The target is a DNA-binding transcriptional regulator of the HxlR family, from Actinomycetes. The site on it is largely helical and takes in a short loop, a hydrophobic patch and a surface rich in acidic side chains. The binder is a nanobody (VHH) of 122 residues.

Target sequence: MSIAIDVVGGKWKLHLMWVLAEGPQRFGQIRRLLTGVSEKVLAENLRHLEAAGVVHREIYPEIPPRVEYSLTPRGEELSEALSALEAWGDKHRDHVLSCELSTA

Starting nanobody sequence: QVQLQESGGGLVQPGGSLRLSCAASGFTSGGPVMSWVRQAPGEGREWVSRIGLRFGTIYYADSVKGRFTIARDNVKNTLYLLMDSLKSDDTAVYYCARSYNYRVDTGSGVYWGQGTQVTVSS

In silico complex, binder last:
Amino acid sequence: MSIAIDVVGGKWKLHLMWVLAEGPQRFGQIRRLLTGVSEKVLAENLRHLEAAGVVHREIYPEIPPRVEYSLTPRGEELSEALSALEAWGDKHRDHVLSCELSTA
Amino acid sequence: QVQLQESGGGLVQPGGSLRLSCAASGFTSGGPVMSWVRQAPGEGREWVSRIGLRFGTIYYADSVKGRFTIARDNVKNTLYLLMDSLKSDDTAVYYCARSYNYRVDTGSGVYWGQGTQVTVSS
């Protein structure tokens, strides 16, 4: 659990996993899908996910070169686990929100 | 409980059109991807199209580009495949699938419907 949280912790890394779960994407496409993220922050988060071995960056020798980001096999496993957690949250939404409203 | 229910298949002449539907029920948040996959008699499953549920990204197999359109009705939680200019090669059982990532051919974390038969008779 703590290792997985270290990998996807923070706002943008989880969103990046969600974007790339839908398919390979270029940097500009990711930026358009994740409104509000700066180019610098996006590059930093992609670099971290690449270093963690869950995102792959591929350079295609086109003119101009095309750079794509995608999930590695390890990243695909992590994405599936994250989706299962999301499903759990949706299933228990009403109970969890009633507890939050009580304490907030 | 995830349930996927396809409909709209049938017999159609070459050059004809069909609209397939896939009603999803029993879950509010599963995997972020819905796909159409088809299987012709004696063949393996062939991925046809997908749509991302969070960001609306859309992809088509080359064999159907320009002829098929995937669409989603968020209110009805229903996925559509609009098939135009149908050919005999499109004859197959068409499956709706929901998955945790774009790779449905690996089998892990994929929910499948029962399938609907499309027959294009020449």

Numbering runs sequentially along each chain, without an antibody scheme. At the start, the nanobody's CDR2 loop gathers around target Glu22 and covers the patch formed by target Trp18, Val19, Leu33 and Leu34. CDR3 reaches from target Ala21 to the acidic helix bearing Glu76, Glu80 and Glu86. All structures and outcomes here come from computation, not experiment. Each design is built on, and compared with, the best so far, called the current lead.

The first design combines Gly31Tyr in CDR1 with Tyr100Leu in CDR3. Gly31 only grazes target Ser83, while Tyr100 lies against target Glu80 and Ser83. The pair is predicted to improve binding and is carried forward as the current lead. Leu100 keeps the Glu80 contact and Tyr31 finds no lasting partner, but binder Thr28 now meets target Ala87, and the backbone of binder Gly30 hydrogen-bonds to Ser83. The gain may come from CDR1 settling against the helix, though neither replacement can be credited alone.

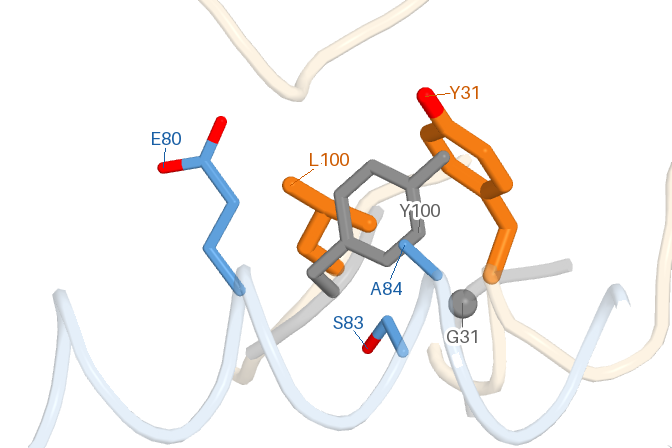
Tyr100Leu and Gly31Tyr, with old side chains in gray, new ones in orange, and target Glu80, Ser83 and Ala84 in blue. Each close-up shows one of several predicted models, with close polar atoms joined by dashes; the text follows the consensus of the predictions, so the two can differ.

Ser29Arg and Thr57Asn alter two hydrogen-bonding residues. Ser29, in CDR1, bonds to target Glu86 and Asp90; Thr57, in CDR2, bonds to target Glu22 and touches Leu33. This design ranks lower. Arg29 forms salt bridges with both acids but lacks serine's backbone bond to Asp90. Asn57 holds Glu22 but leaves Leu33, and binder Val33 loses touch with Glu22. Exposed salt bridges compete with water and may not repay these losses.

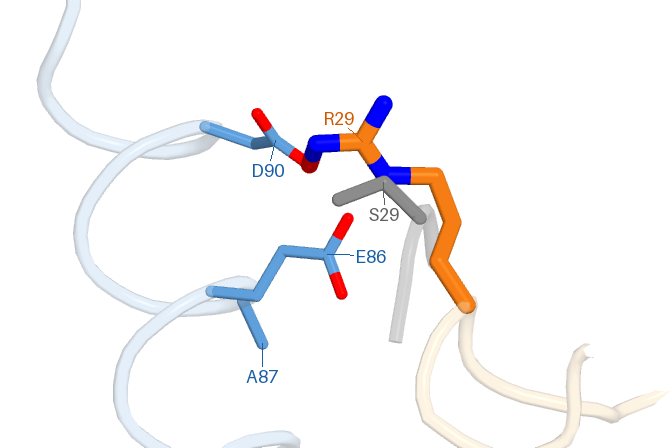
Ser29Arg beside target Glu86, Ala87 and Asp90.

Next come Phe55Ser in CDR2 and Asn101Thr in CDR3. Phe55 contacts all four residues of the target's hydrophobic patch as well as Glu22, and Asn101 rests on target Ala21. The change is computed to be unfavorable. Ser55 hydrogen-bonds to Glu22 but retains only Leu33 from the patch, while Thr101 adds a contact with target Glu76. Uncovering the nonpolar surface is the likely cost.

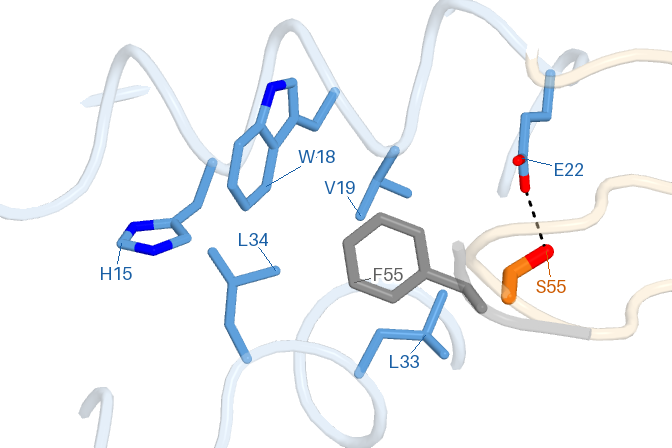
Phe55Ser among target Trp18, Val19, Glu22, Leu33 and Leu34.

Another design joins Phe55Ile, at the patch, to Tyr102Trp and Arg103Lys in CDR3. Tyr102 makes a backbone-to-backbone hydrogen bond with target Ala21 and lies along Glu22, Gly23 and Pro24; Arg103 forms a salt bridge with target Glu76. The result is expected to be a weaker binder. Trp102 preserves tyrosine's contacts, but Ile55 misses target Trp18, Val19 and Leu34, and Lys103 scarcely reaches Glu76. Either shortfall could contribute.

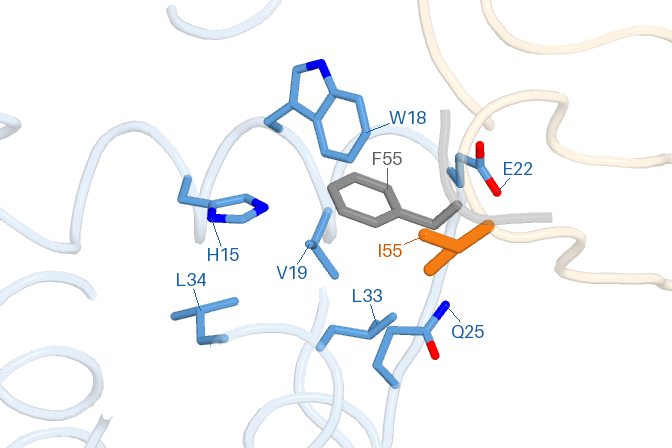
Phe55Ile with target Trp18, Val19, Glu22, Gln25, Leu33 and Leu34.

Phe55Val puts a small branched side chain at the patch, and the accompanying Ser108Lys changes a CDR3 residue that just brushes target Glu80. Together they are predicted to diminish binding. Lys108 gains a salt bridge with Glu80, but Val55 touches only Leu33 within the patch, and binder Thr57 loses its bond to target Glu22. The added charge pair apparently cannot make up for the missing ring.

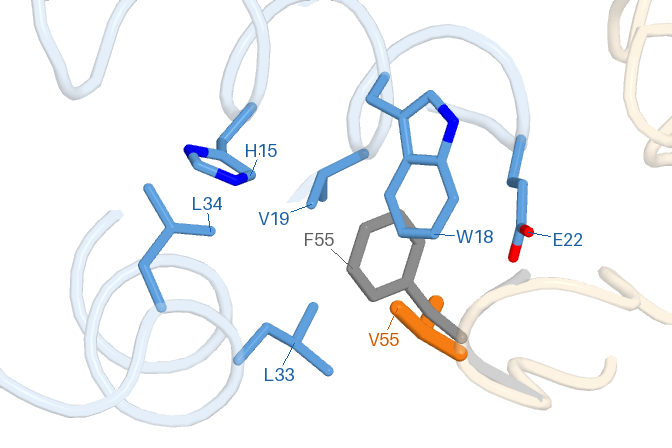
Phe55Val facing target Trp18, Val19, Glu22, Leu33 and Leu34.

Tyr31Gly and Leu100Tyr restore two starting residues, alongside Ile58Thr in CDR2. Of the three old side chains, only Leu100 steadily touches the target, at Glu80. The design ranks lower than the current lead. Tyr100 regains target Ser83, but binder Thr28 leaves target Ala87 and binder Ser29 loses bonds to target Glu86 and Asp90. This suggests that residues without contacts of their own can influence how CDR1 sits.

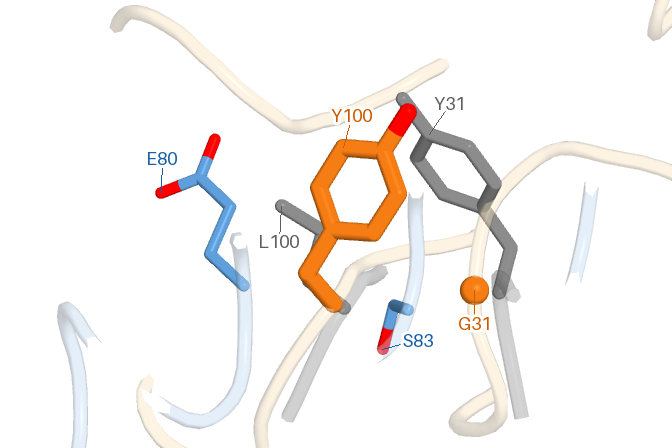
Leu100Tyr and Tyr31Gly near target Glu80 and Ser83.

Leu100Tyr, at the Glu80 contact, is next paired with Phe55Tyr, which adds a hydroxyl to the ring covering the patch. Predicted binding is essentially unchanged, and the current lead stays. Tyr55 reproduces all of phenylalanine's contacts and Tyr100 adds target Ser83, while binder Ser29 loses its bond to target Glu86. Either ring seems to suit position 55, and leucine appears dispensable at 100.

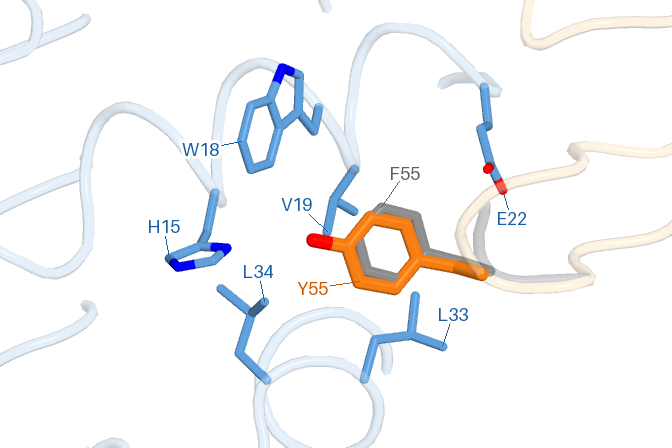
Phe55Tyr among target Trp18, Val19, Glu22, Leu33 and Leu34.

Gly30His, Phe55Lys and Tyr102Met involve all three CDRs. The old residues respectively bond to target Ser83, cover the patch, and follow the target from Ala21 to Pro24. This combination is predicted to impair binding severely. No reliable bound arrangement emerges, so new contacts cannot be read. Removing two rings and bringing a charge to a nonpolar surface are plausible causes.

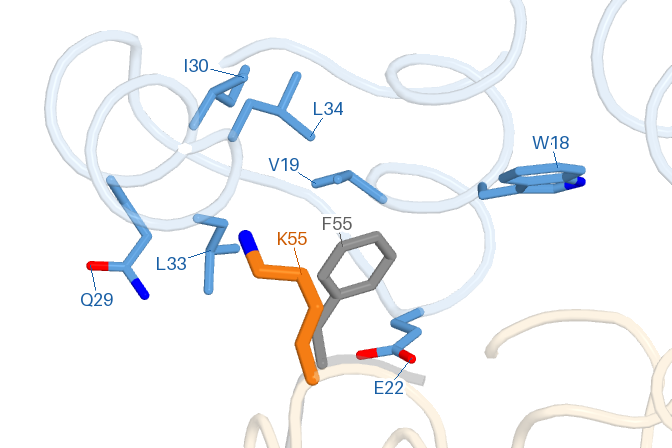
Phe55Lys, overlaid on the earlier design's pose, with target Trp18, Val19, Glu22, Gln29, Ile30, Leu33 and Leu34.

Within CDR2, Phe55Gln replaces the ring on the patch and Thr57Pro replaces a partner of target Glu22 and Leu33. The design ranks far lower, and its placement on the target is uncertain. Glutamine is polar, while proline restricts the backbone and cannot donate a hydrogen bond, so both packing and loop shape may suffer.

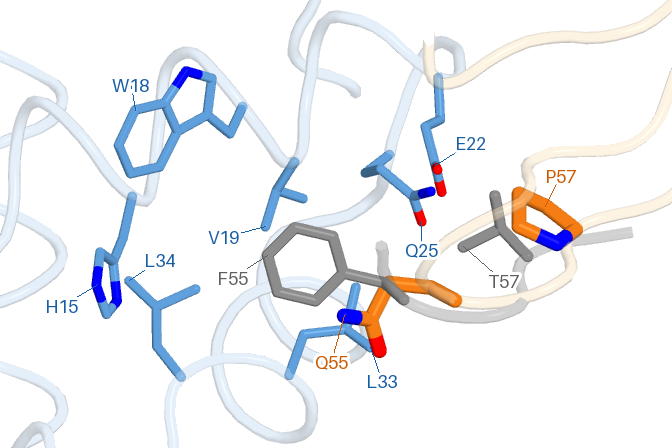
Phe55Gln and Thr57Pro with target Trp18, Val19, Glu22, Gln25, Leu33 and Leu34.

The next design carries Gly30Ile, Gly56Phe and Leu100Val. Gly30 bonds through its backbone to target Ser83, Gly56 in CDR2 skims target Glu22, and Leu100 leans on target Glu80. These replacements are computed to be unfavorable. Ile30 touches target Ser83 and Ala87 without the hydrogen bond, Phe56 adds little, and Val100 keeps Glu80. Binder Thr28 and Ser29 both lose contacts, suggesting that bulk at position 30 displaces CDR1.

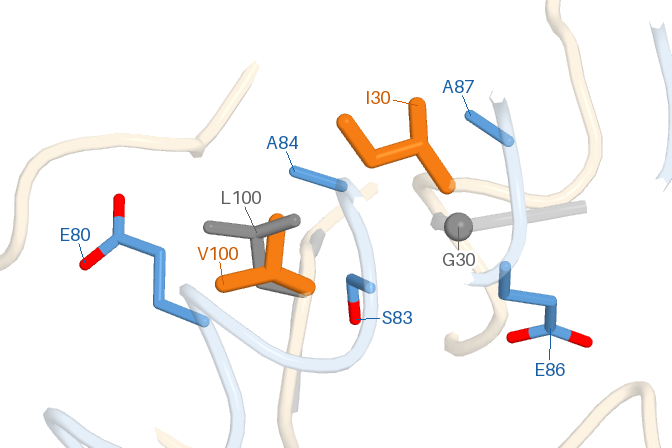
Leu100Val and Gly30Ile along target Glu80, Ser83, Ala84, Glu86 and Ala87.

Arg50Ala and Ser108Ala trim two side chains to methyl groups. Arg50, in CDR2, hydrogen-bonds to the backbone of target Glu22, whereas Ser108 has only marginal contact with target Glu80. A weaker binder is expected. Neither alanine engages the target; binder Gly30 also loses target Ser83, and binder Phe55 loses target Leu34. Arginine's long reach may help hold the nanobody in position.

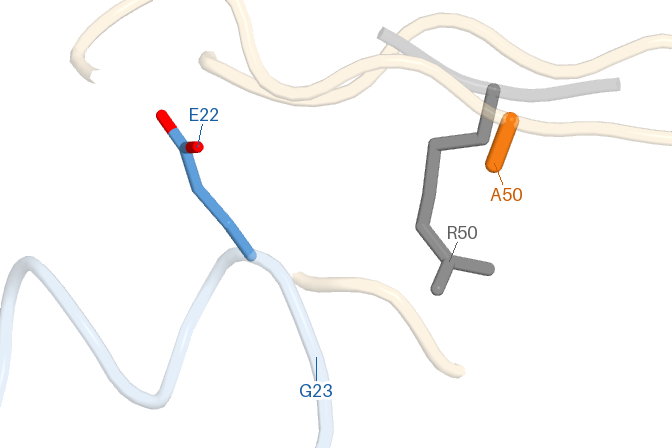
Arg50Ala opposite target Glu22 and Gly23.

Ile58Ala changes a residue with no lasting target contact, and its companion Tyr102Glu changes the ring lying along target Glu22, Gly23 and Pro24. The pair is predicted to diminish binding sharply, and the modelled complex is too uncertain to interpret. A carboxylate at 102 would give up ring packing and could be repelled by target Glu22 and Glu76.

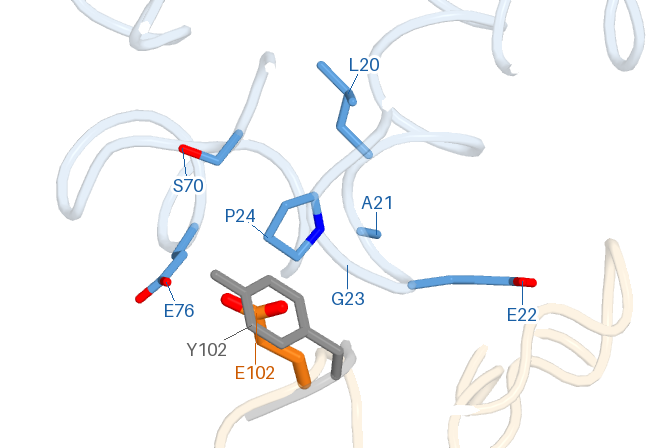
Tyr102Glu beside target Ala21, Glu22, Gly23, Pro24 and Glu76.

Gly52Asn in CDR2 and Ser108Asn in CDR3 enlarge residues that only graze target Glu22 and Glu80, respectively. The outcome is computed to be highly unfavorable. There is no dependable complex, so contacts offer no explanation. One possibility is that CDR2 needs the small size or backbone freedom of glycine at 52.

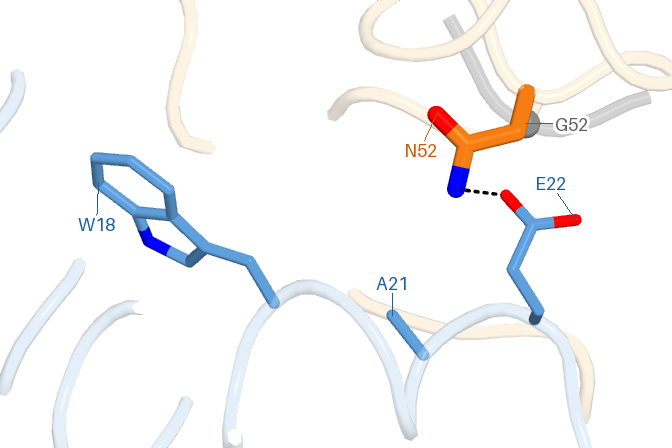
Gly52Asn near target Trp18, Ala21 and Glu22.

Arg54Val in CDR2 comes with Tyr102Ile. Arg54 lies against target Trp18, forms a salt bridge with Glu86 and bonds through its backbone to Glu22; Tyr102 follows target Ala21 through Pro24. This design is expected to be a much weaker binder and cannot be placed with confidence. Short branched side chains probably cannot replace arginine's link between two target helices or tyrosine's broad face, though the effects are not separated.

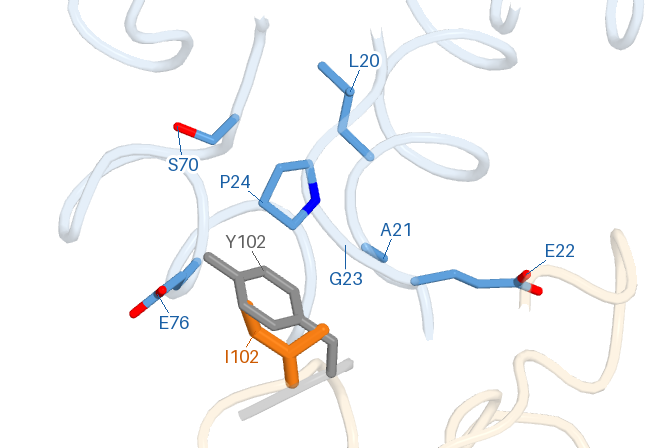
Tyr102Ile with target Ala21, Glu22, Gly23, Pro24 and Glu76.

Leu100Asn, Tyr102Asn and Arg103Lys all fall in CDR3, where the old residues meet target Glu80, the Ala21 to Pro24 stretch, and Glu76. The set is predicted to impair binding. Asn100 makes only glancing contacts, Asn102 keeps the Ala21 backbone bond but loses Pro24, and Lys103 retains the salt bridge. Reduced packing by the two asparagines is a likely contributor.

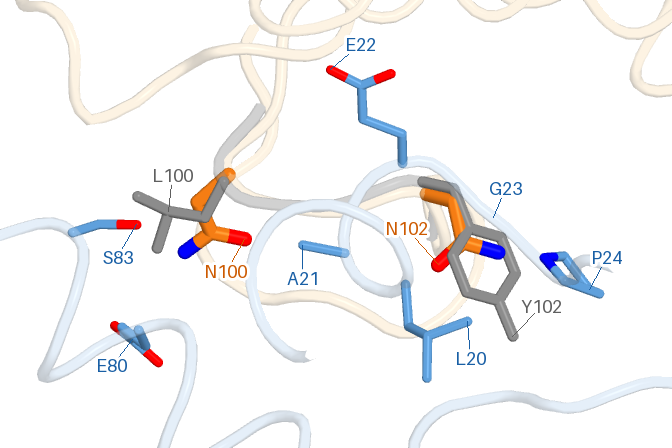
Tyr102Asn and Leu100Asn with target Ala21, Glu22, Gly23, Pro24, Glu80 and Ser83.

Arg50Lys and Phe55Met change a hydrogen-bond donor to the target's Glu22 backbone and the ring on the patch. The design ranks lower. Lys50 makes no stable contact, and Met55 keeps target Val19 and Leu33 but trades Trp18 and Leu34 for Gln25 and Gln29. Preserving charge and hydrophobicity seems insufficient when the shapes change.

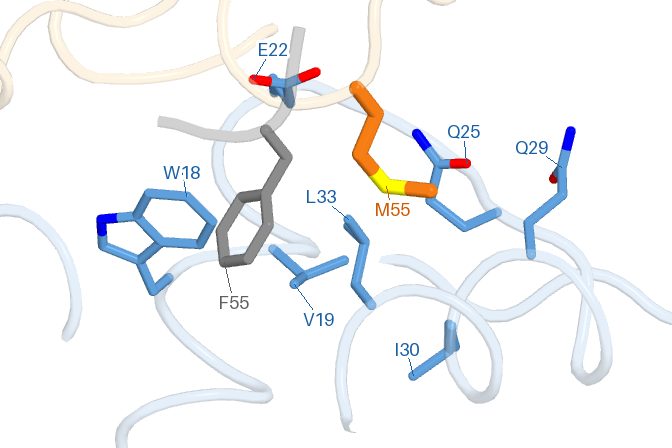
Phe55Met among target Trp18, Val19, Glu22, Gln25, Gln29 and Leu33.

Ser29Arg and Thr57Asn return, now with Pro32Asn in CDR1. Ser29 bonds to target Glu86 and Asp90, Thr57 contacts target Glu22 and Leu33, and Pro32 hardly reaches Glu22. The trio is predicted to boost binding and becomes the current lead. Asn32 hydrogen-bonds to Glu86, while Arg29 lies against Glu86 and Asp90 and uses its backbone to bond with target Ala87 and Asp90. Asn57 bonds to target Glu22 and Gln25. Binder Thr28 and Tyr31 gain helix contacts, although a few others lapse, including binder Tyr102 with target Pro24. Since the other two replacements rank lower without it, Pro32Asn makes the difference in this setting, perhaps by freeing CDR1 to fit the helix while adding a donor.

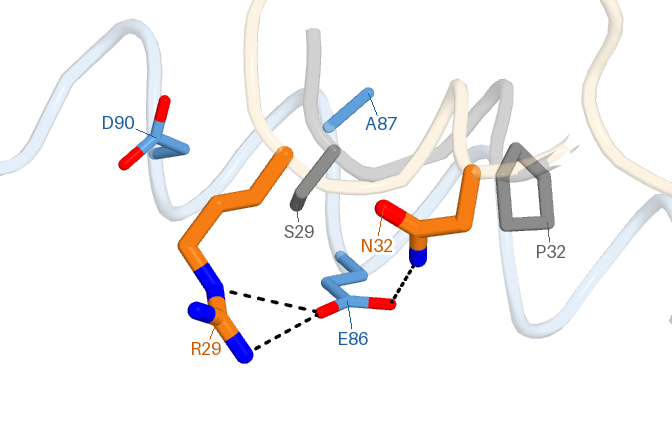
Ser29Arg and Pro32Asn beside target Glu86, Ala87 and Asp90.

This design is the best overall, carrying Ser29Arg, Gly31Tyr, Pro32Asn, Thr57Asn and Tyr100Leu. It ranks far higher than the starting nanobody, and its interface is predicted with moderate confidence.

Final nanobody sequence: QVQLQESGGGLVQPGGSLRLSCAASGFTRGYNVMSWVRQAPGEGREWVSRIGLRFGNIYYADSVKGRFTIARDNVKNTLYLLMDSLKSDDTAVYYCARSLNYRVDTGSGVYWGQGTQVTVSS

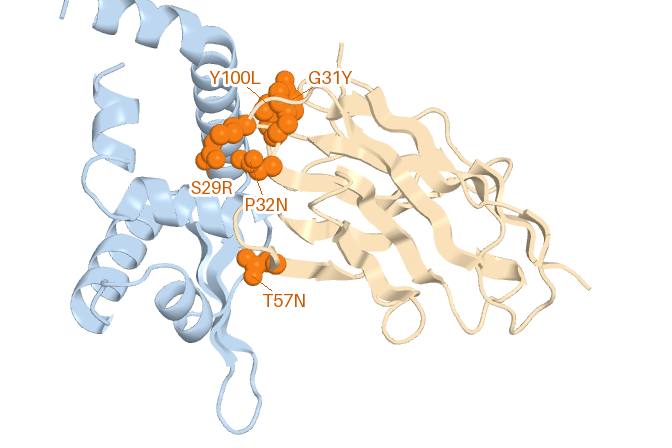
The whole final complex, with the target in pale blue, the binder in pale orange, and side chains that differ from the start as orange spheres.

Against this target, the predictions favor aromatic packing surrounded by hydrogen bonds. In the binder's CDR2, that means phenylalanine or tyrosine at 55 over the hydrophobic patch, Arg54 spanning target Trp18 and Glu86, and Arg50, Asn57 and Tyr59 bonding to the target between Glu22 and Gln25. In CDR3, they favor a ring at 102 beside target Ala21 and arginine at 103 facing target Glu76 and Glu80, while 100 appears to accept leucine or tyrosine. In CDR1, they favor a close fit to the acidic helix through Thr28, Arg29, Tyr31 and Asn32, with Arg29 and Asn57 ranking higher only in the company of Asn32.

The predictions disfavor nonaromatic residues at binder positions 55 and 102, shorter side chains in place of the interface arginines, and enlargement of Gly30 or Gly52, although each warning rests on designs with several replacements. Even on this acidic site, an extra salt bridge is not expected to help when packing or backbone hydrogen bonds are lost along the way.